# Designing an antibody Fv against a bacterial DUF3820 family protein

The residue that stands out at this site is a glutamate on a helix, with a hydrophobic patch on one side and a threonine and an asparagine just along the chain. It belongs to the target, a bacterial DUF3820 family protein. All structures and binding effects here come from computer modelling rather than measurement.

Target sequence: MQQPNPEILKELVIAQMPFGKYKGRILCDLPAYYLEWFAAKGFPEGKLGMQLATLYEIKTNGLGEILEGLKKLR

Starting Fv: VH: EVQLVQSGAEVKKPGASVKVSCKASGYTFKLYTIHWVRQAPGQGLEWIGGILPILGLTKYRRKFQGRVTMTADTSTSTVYMELSSLRSEDTAVYYCTRTNRKLEGLDFAYWGQGTLVTVSS VL: DVQVTQSPSSLSASVGDRVTITCRSSQSILYGDGKTYLSWYLHKPGKAPQLLIYGVSNRLSGVPDRFSGSGSGTDFTLTISSLQPEDFATYYCLQSTYQTRTFGQGTKVEIK

In silico complex, binder last:
Amino acid sequence: MQQPNPEILKELVIAQMPFGKYKGRILCDLPAYYLEWFAAKGFPEGKLGMQLATLYEIKTNGLGEILEGLKKLR
Amino acid sequence: EVQLVQSGAEVKKPGASVKVSCKASGYTFKLYTIHWVRQAPGQGLEWIGGILPILGLTKYRRKFQGRVTMTADTSTSTVYMELSSLRSEDTAVYYCTRTNRKLEGLDFAYWGQGTLVTVSS
Amino acid sequence: DVQVTQSPSSLSASVGDRVTITCRSSQSILYGDGKTYLSWYLHKPGKAPQLLIYGVSNRLSGVPDRFSGSGSGTDFTLTISSLQPEDFATYYCLQSTYQTRTFGQGTKVEIK
Repeated sequence: MQQPNPEILKELVIAQMPFGKYKGRILCDLPAYYLEWFAAKGFPEGKLGMQLATLYEIKTNGLGEILEGLKKLR
Repeated sequence: EVQLVQSGAEVKKPGASVKVSCKASGYTFKLYTIHWVRQAPGQGLEWIGGILPILGLTKYRRKFQGRVTMTADTSTSTVYMELSSLRSEDTAVYYCTRTNRKLEGLDFAYWGQGTLVTVSS
Repeated sequence: DVQVTQSPSSLSASVGDRVTITCRSSQSILYGDGKTYLSWYLHKPGKAPQLLIYGVSNRLSGVPDRFSGSGSGTDFTLTISSLQPEDFATYYCLQSTYQTRTFGQGTKVEIK
């Protein structure tokens, strides 16, 4: 099984949402419906947008078990 | 316009491997998961697995675990699916496909044209 | 894995007929967000599969309104209200709620 890039993944389990309804929430803990709202309306530009889009893809394509493992190590 | 263009048909012997490519265009390649689905003659559609290119993160159906490897090359916007230890029942048309975020779901909206892989002795 | 079974496996029909195809999952595919990730595809030989219905009942843009989807829990239905010549094909449902995606075995709609 191909191993994911740990640097990008580590950031998803420690970085915080910088604004909005879930300001301060760890990105990987954002509710799926909130990520889905961004997917429909457009993700923010820049690094945050990349992180949110990556989380959206992980959660909606059945790739989420790796995140649960990383959460236990933080 | 989202396009997925696959490599051409392959003929292989049992025990060999095959590597099918899927070149993507019209979207931010690394940020969308590509899935692979196949159909053997007279059979239904069968999901094989998927890859998220930005992470190289994969998920395979259990039946294919150990025989399938998916990789992505972000410099060429190309996903590869390699199936090893081929058997005659692996003869099928193999499709790459991508979901459409506008559809409120994990639905396969964009499809490659298909690649026929024939495994015969 | 969640099993998904279609009924019938095949049927013969004439242009203008109402066609109903069912899809049954071995367990509920209602996800914790309140959504059900069930879609329907049309597939003709030599062509890629084509998405018709997503999220149980939402038609993809450009899909004729003679196609409709319904259902909940474990039981789902695709209805073609008045079959047209271009509708003779094999139809598949797909569950995407769980990590492993599962297609139904297909329903072949043939001309009578």

Numbering runs sequentially along each chain and follows no antibody scheme. In the starting model, that glutamate, target Glu57, forms a salt bridge with heavy-chain Arg101 and hydrogen bonds with heavy-chain Thr33. Heavy-chain His35 hydrogen bonds to target Asn61, while CDR-H2 covers the hydrophobic patch. Each candidate is built on the best design so far, called the template.

## 1. Heavy-chain H35L, I54L and T99S

With these substitutions, predicted affinity is flagged as sharply down. In the template, heavy-chain His35 hydrogen bonds to target Asn61, heavy-chain Thr99 grazes the same residue, and heavy-chain Ile54 rests against target Ile8 and Met50. Leucine cannot replace histidine's hydrogen bond, which is one plausible cause, but the candidate has no reliable pose to inspect. The template stays.

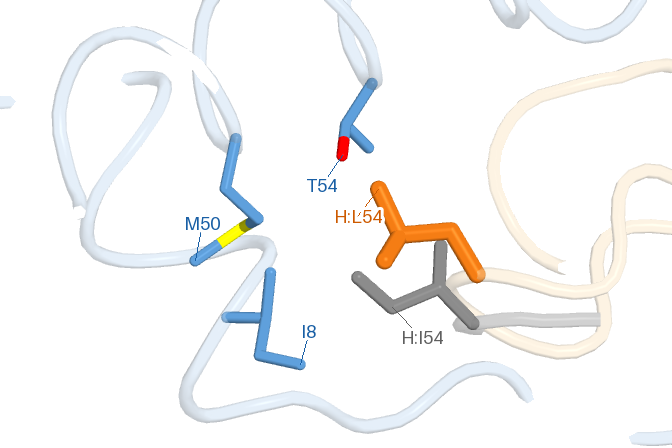
Heavy-chain I54L laid onto the template's pose, with the old side chain gray, the new one orange, and target Ile8, Met50 and Thr54 blue. Here and below, any dashes link polar atoms that lie close in one sampled model; only those that persist from model to model count as bonds in the text.

## 2. Heavy-chain L52Y, L55S and R101M

What this trio does to predicted binding is weaken it severely, so it is dropped. Methionine cannot keep heavy-chain Arg101's salt bridge to target Glu57, and serine offers little to target Ile8, Leu9 and Ile58, which heavy-chain Leu55 covers. Tyrosine also adds bulk beside target Glu57 and Leu63. Any of these could explain why the model finds no convincing pose.

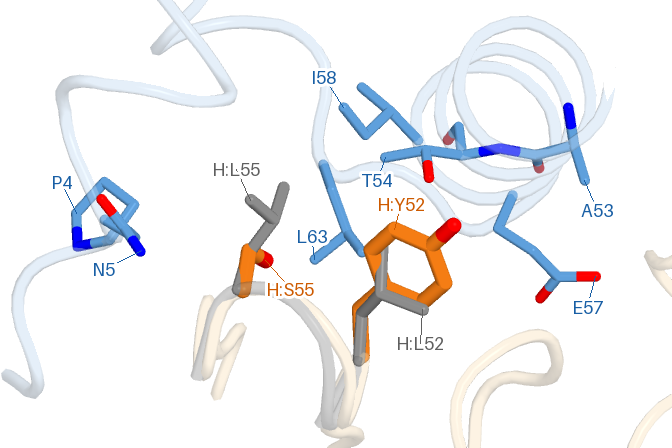
Heavy-chain L55S and L52Y on the template's pose, near target Thr54, Glu57, Ile58 and Leu63.

## 3. Light-chain Y31D and S96T

The short version for Y31D with S96T: much worse binding is expected. Neither original residue holds a steady contact with the target, and the candidate cannot be placed reliably, so contacts do not explain the loss. The starting design remains the template.

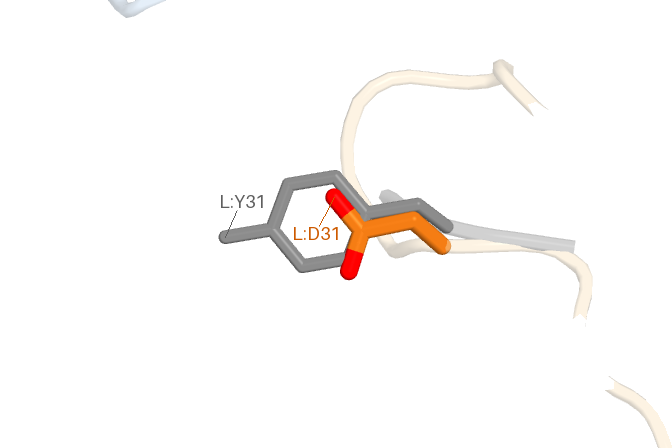
Light-chain Y31D on the template's pose, with no target residue close enough to draw.

## 4. Heavy-chain L106Y and light-chain Y31D

For this pair, the predicted affinity flag points strongly up. Heavy-chain Tyr106 lies against target Thr60 as the leucine did, light-chain Asp31 makes no steady contact, and heavy-chain Arg101 loses touch with target Phe43. The broader ring may cover the threonine better, but the contacts hardly account for so large a gain, and neither substitution is tested alone. Both enter the template.

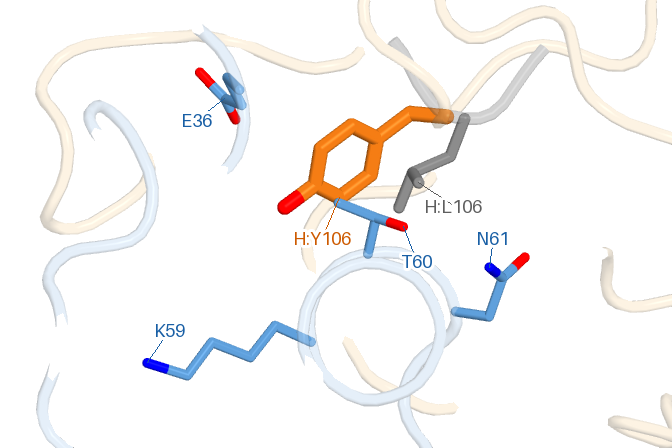
Heavy-chain L106Y with target Glu36, Lys59, Thr60 and Asn61.

## 5. Light-chain Q99I and R101Q

What Q99I and R101Q do to modelled binding is weaken it greatly. In the template, light-chain Gln99 sits against target Gly62 and Glu65, and light-chain Arg101 hydrogen bonds to the backbone of target Thr60. Glutamine may be too short to keep that bond, and isoleucine may suit the polar surroundings poorly. No dependable pose emerges, and neither is kept.

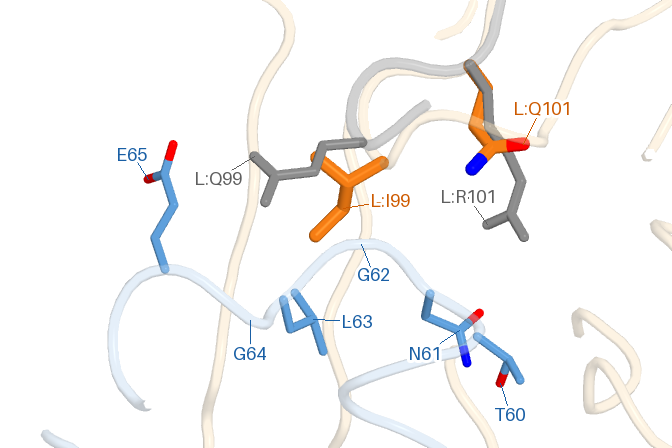
Light-chain Q99I and R101Q on the template's pose, beside target Thr60 through Glu65.

## 6. Heavy-chain L31A, T33M and Y106L

In short, these three are predicted to make binding far worse. Heavy-chain Leu31 only brushes the target, whereas heavy-chain Thr33 hydrogen bonds to target Glu57 through both backbone and side chain. Methionine lacks the hydroxyl and is longer, while Y106L takes the ring off target Thr60. With the pose unresolved, the effects cannot be separated. The template holds.

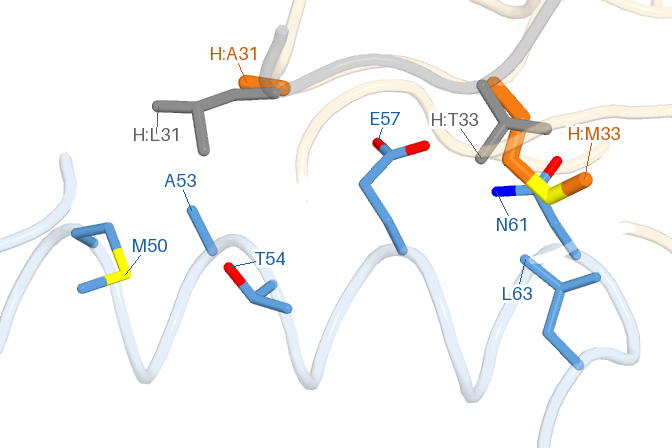
Heavy-chain T33M and L31A on the template's pose, near target Met50, Thr54, Glu57 and Asn61.

## 7. Heavy-chain T33M and Y106L

The computed affinity flag for this pair is far down, so the previous loss does not require L31A. Again there is no trustworthy pose. Methionine may fit badly against target Glu57 and Asn61, or the tyrosine may be missed at target Thr60. Candidate 4 remains the template.

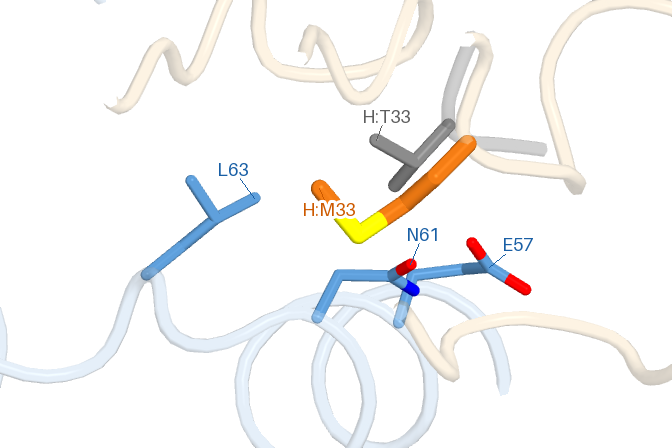
Heavy-chain T33M on the template's pose, with target Glu57, Asn61 and Leu63.

## 8. Heavy-chain L31K and T58W, light-chain K35R

The predicted effect of these substitutions is to weaken binding. The pose shifts: heavy-chain Trp58 reaches target Gln2 and Gln3, and heavy-chain Lys31 meets target Glu57 and Asn61, where the old residues made only glancing contact.

Meanwhile, light-chain Arg35 does not keep the lysine's salt bridge to target Glu36. Heavy-chain Thr33 and His35 also lose their hydrogen bonds to target Glu57 and Asn61, respectively. New contacts near the target's terminus seem a poor trade for these, and the candidate is set aside.

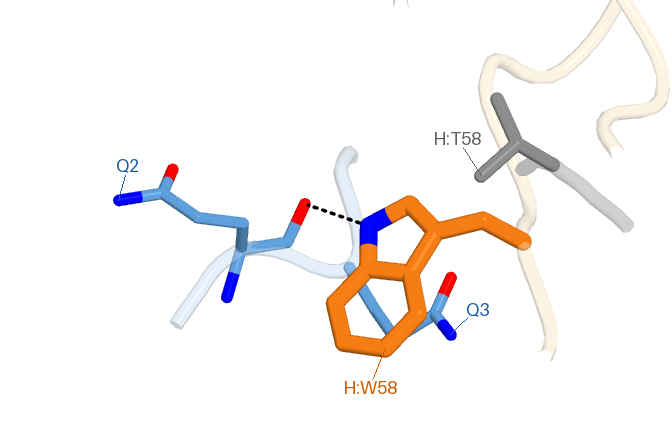
Heavy-chain T58W with target Gln2 and Gln3.

## 9. Heavy-chain T33Q, T58L and K102I

The short version here: far weaker predicted binding, and no change of template. Heavy-chain Thr58 only skims target Leu63, and heavy-chain Lys102 has no steady partner. Suspicion therefore falls on T33Q, which puts a longer side chain against target Glu57 and Asn61, though the model gives no firm pose to confirm it.

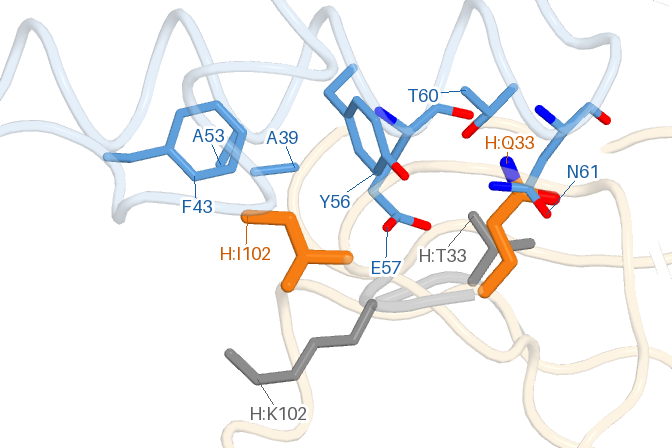
Heavy-chain T33Q and K102I on the template's pose, near target Tyr56, Glu57, Thr60 and Asn61.

## 10. Heavy-chain I51Q and R101W

Predicted affinity is flagged as steeply down for this pair. Heavy-chain Ile51 hardly reaches the target, but heavy-chain Arg101 lies along target Tyr56 and pairs with target Glu57. Tryptophan removes that positive charge, and glutamine could disturb the base of CDR-H2. The binding geometry is uncertain, and the template stands.

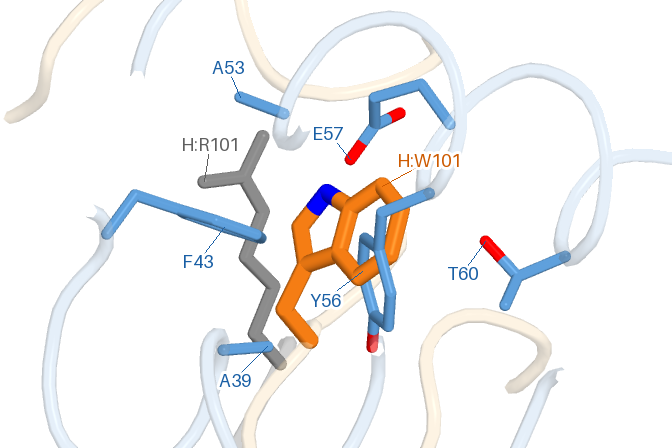
Heavy-chain R101W on the template's pose, among target Ala39, Phe43, Tyr56 and Glu57.

## 11. Heavy-chain D107L and light-chain T97D

What D107L and T97D do to predicted binding is strengthen it. Neither position contacts the target steadily before or after, so the effect is probably indirect, perhaps through loop shape. Heavy-chain Leu31 now settles on target Ala53. Heavy-chain Lys59 trades its salt bridge with target Glu65 for a hydrogen bond to the backbone of target Gly62, which light-chain Gln99 stops touching. Both substitutions join the template.

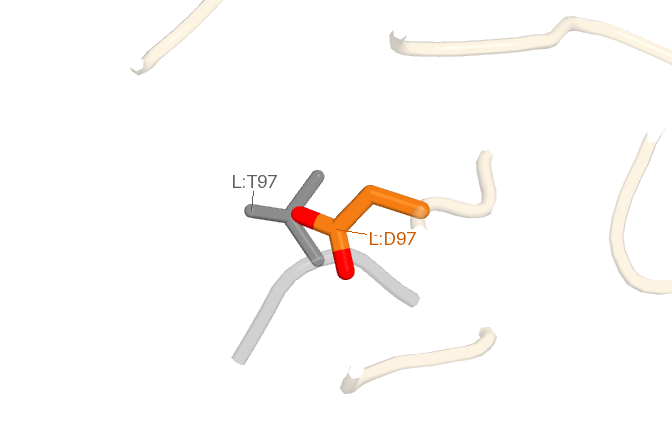
Light-chain T97D, with no target residue near enough to show.

## 12. Heavy-chain T33Q, L55Y and K59N

In brief, expect much worse binding from this set, which is not kept. Heavy-chain Thr33 hydrogen bonds to target Glu57 and Asn61, heavy-chain Leu55 nestles among target Ile8, Leu9, Thr54 and Ile58, and heavy-chain Lys59 reaches target Gly62. Glutamine and tyrosine may be too large and asparagine too short, although no credible pose is available to check.

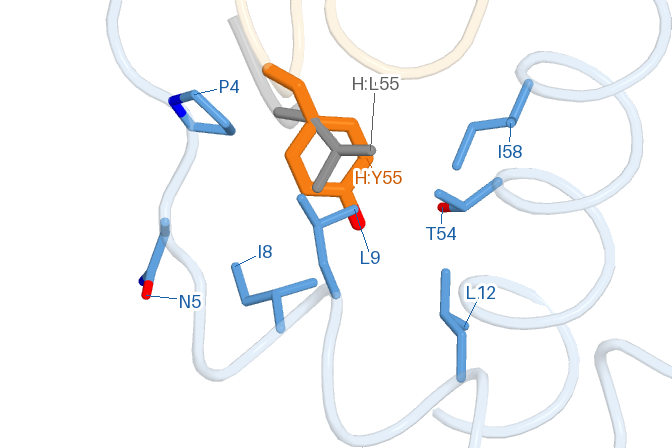
Heavy-chain L55Y with target Ile8, Leu9, Leu12, Thr54 and Ile58.

## 13. Heavy-chain L57W and Y106G

The predicted affinity flag stays roughly flat for L57W with Y106G. Heavy-chain Trp57 keeps the leucine's contacts with target Leu63 and Ile66 and extends to target Leu9, Ile58, Leu67 and Leu70. Glycine gives up heavy-chain Tyr106's contact with target Thr60 and the hydrogen bond it makes in this template to target Glu36. Contacts with target Ile8, Ala53 and Gly62 also slip elsewhere. Gains and losses may cancel, and the template is unchanged.

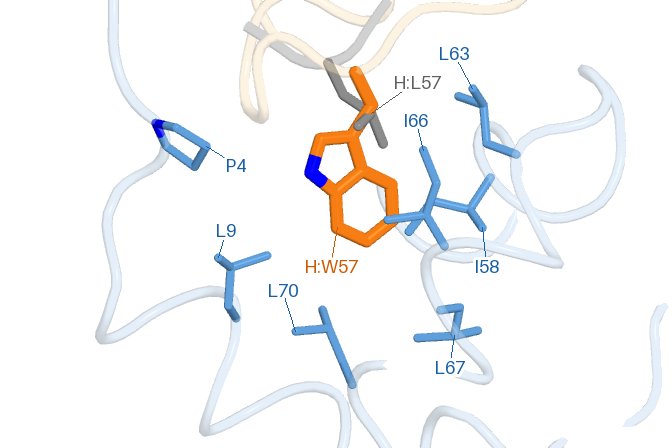
Heavy-chain L57W with target Leu9, Ile58, Leu63, Ile66, Leu67 and Leu70.

## 14. Heavy-chain I54L, L55D and L57F

What these three do to computed binding is weaken it drastically, leaving no settled pose. All sit on the hydrophobic patch. Leucine and phenylalanine preserve that character, but aspartate would put a charge against target Ile8, Leu9 and Ile58. Stripping water from an unpaired charge is costly, so L55D is the likeliest culprit, though it is not isolated. None is carried forward.

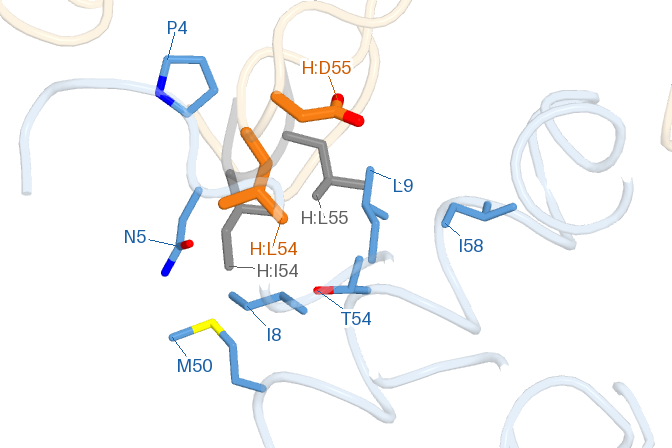
Heavy-chain L55D and I54L with target Ile8, Leu9, Met50, Thr54 and Ile58.

## 15. Heavy-chain K30A, T33I and Y106L

The short version for this trio: better predicted binding, and a new template. Heavy-chain Ile33 loses threonine's hydrogen bonds but fits against target Glu57 and Asn61. Heavy-chain Leu106 still touches target Thr60, and heavy-chain position 30 has no steady contact either way. Target Glu36 loses its bond to heavy-chain Tyr106 but gains one from light-chain Tyr37, plus contact with light-chain Tyr98.

Isoleucine branches at the beta carbon, as threonine does and methionine and glutamine do not, so shape may matter more than the hydroxyl here. Candidate 7, which pairs Y106L with methionine, supports that reading, but K30A and the different template prevent a clean comparison.

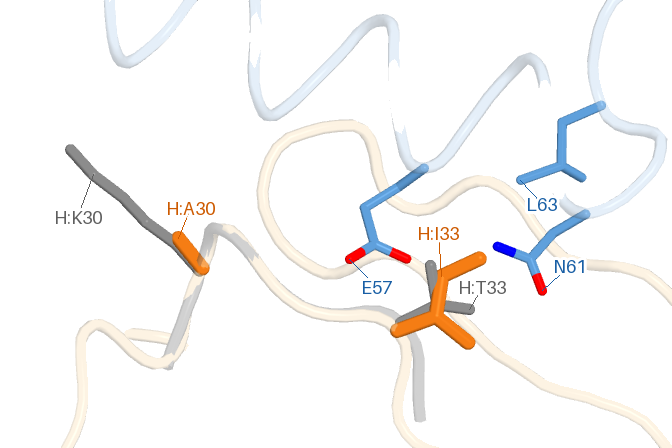
Heavy-chain T33I and K30A with target Glu57, Asn61 and Leu63.

## 16. Light-chain G32L and Y37F

Modelled affinity is flagged as about level for this pair. Light-chain Phe37 loses the hydrogen bond to target Glu36, and light-chain Leu32 finds no steady contact where glycine had a faint one. Light-chain Lys35 gains a salt bridge with that glutamate, which may compensate. The template stays.

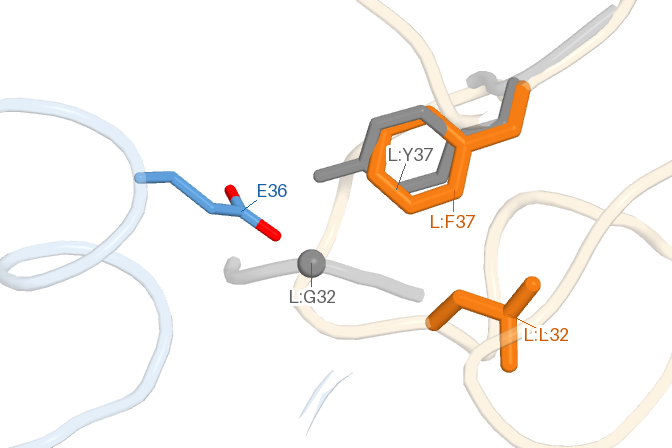
Light-chain Y37F and G32L with target Glu36.

## 17. Heavy-chain R101W and L106N, light-chain D97H

What this set does to predicted binding is weaken it greatly. Heavy-chain Trp101 covers target Ala39, Phe43, Ala53 and Tyr56, but offers target Glu57 a hydrogen bond in place of a salt bridge. Heavy-chain Asn106 adds hydrogen bonds to target Tyr56, Glu57 and Thr60, while light-chain His97 has no steady partner. Light-chain Tyr37 and Tyr98 both let go of target Glu36. The new contacts apparently cannot repay the lost charge pair and light-chain contacts, and the candidate is dropped.

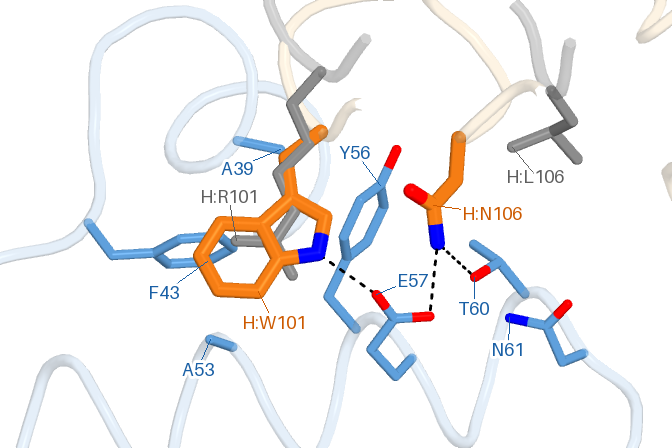
Heavy-chain R101W and L106N with target Phe43, Tyr56, Glu57 and Thr60.

## The resulting design

Candidate 15 is the best overall, with a confidently modelled interface and far better predicted binding than the start. It carries heavy-chain K30A, T33I and D107L and light-chain Y31D and T97D, with heavy-chain position 106 back at leucine.

Final Fv: VH: EVQLVQSGAEVKKPGASVKVSCKASGYTFALYIIHWVRQAPGQGLEWIGGILPILGLTKYRRKFQGRVTMTADTSTSTVYMELSSLRSEDTAVYYCTRTNRKLEGLLFAYWGQGTLVTVSS VL: DVQVTQSPSSLSASVGDRVTITCRSSQSILDGDGKTYLSWYLHKPGKAPQLLIYGVSNRLSGVPDRFSGSGSGTDFTLTISSLQPEDFATYYCLQSDYQTRTFGQGTKVEIK

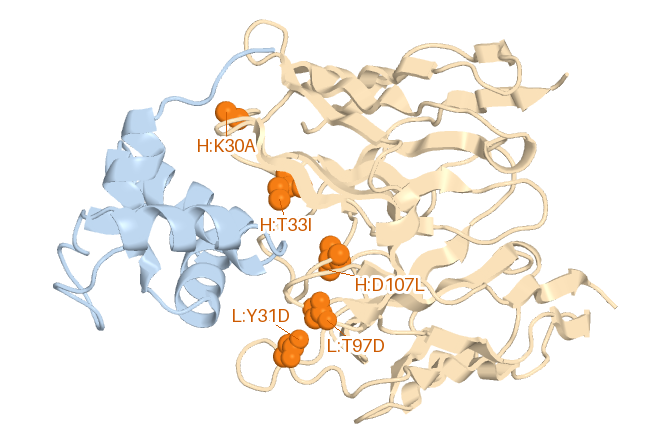
The whole final complex, with the target pale blue, the binder pale orange, and side chains that differ from the start as orange spheres.

## What this target wants from a binder

Around target Glu57, the predictions favor arginine at heavy-chain position 101 for the salt bridge and a compact, beta-branched residue at heavy-chain position 33. Next door, target Thr60 and Asn61 take hydrogen bonds from light-chain Arg101, with heavy-chain His35 also bonding to the asparagine. Leucine or tyrosine at heavy-chain position 106 covers the threonine.

On the hydrophobic patch, the predictions favor aliphatic side chains at heavy-chain positions 52, 54, 55 and 57, with apparent room for tryptophan at 57. Target Glu36 seems less selective, accepting a tyrosine hydroxyl or a lysine as its partner.

The models argue against long side chains at heavy-chain position 33, polar or bulky ones at heavy-chain position 55, losing either chain's Arg101, and trading central hydrogen bonds for peripheral contact. Every candidate combines substitutions, so these preferences remain inferences from predicted binding.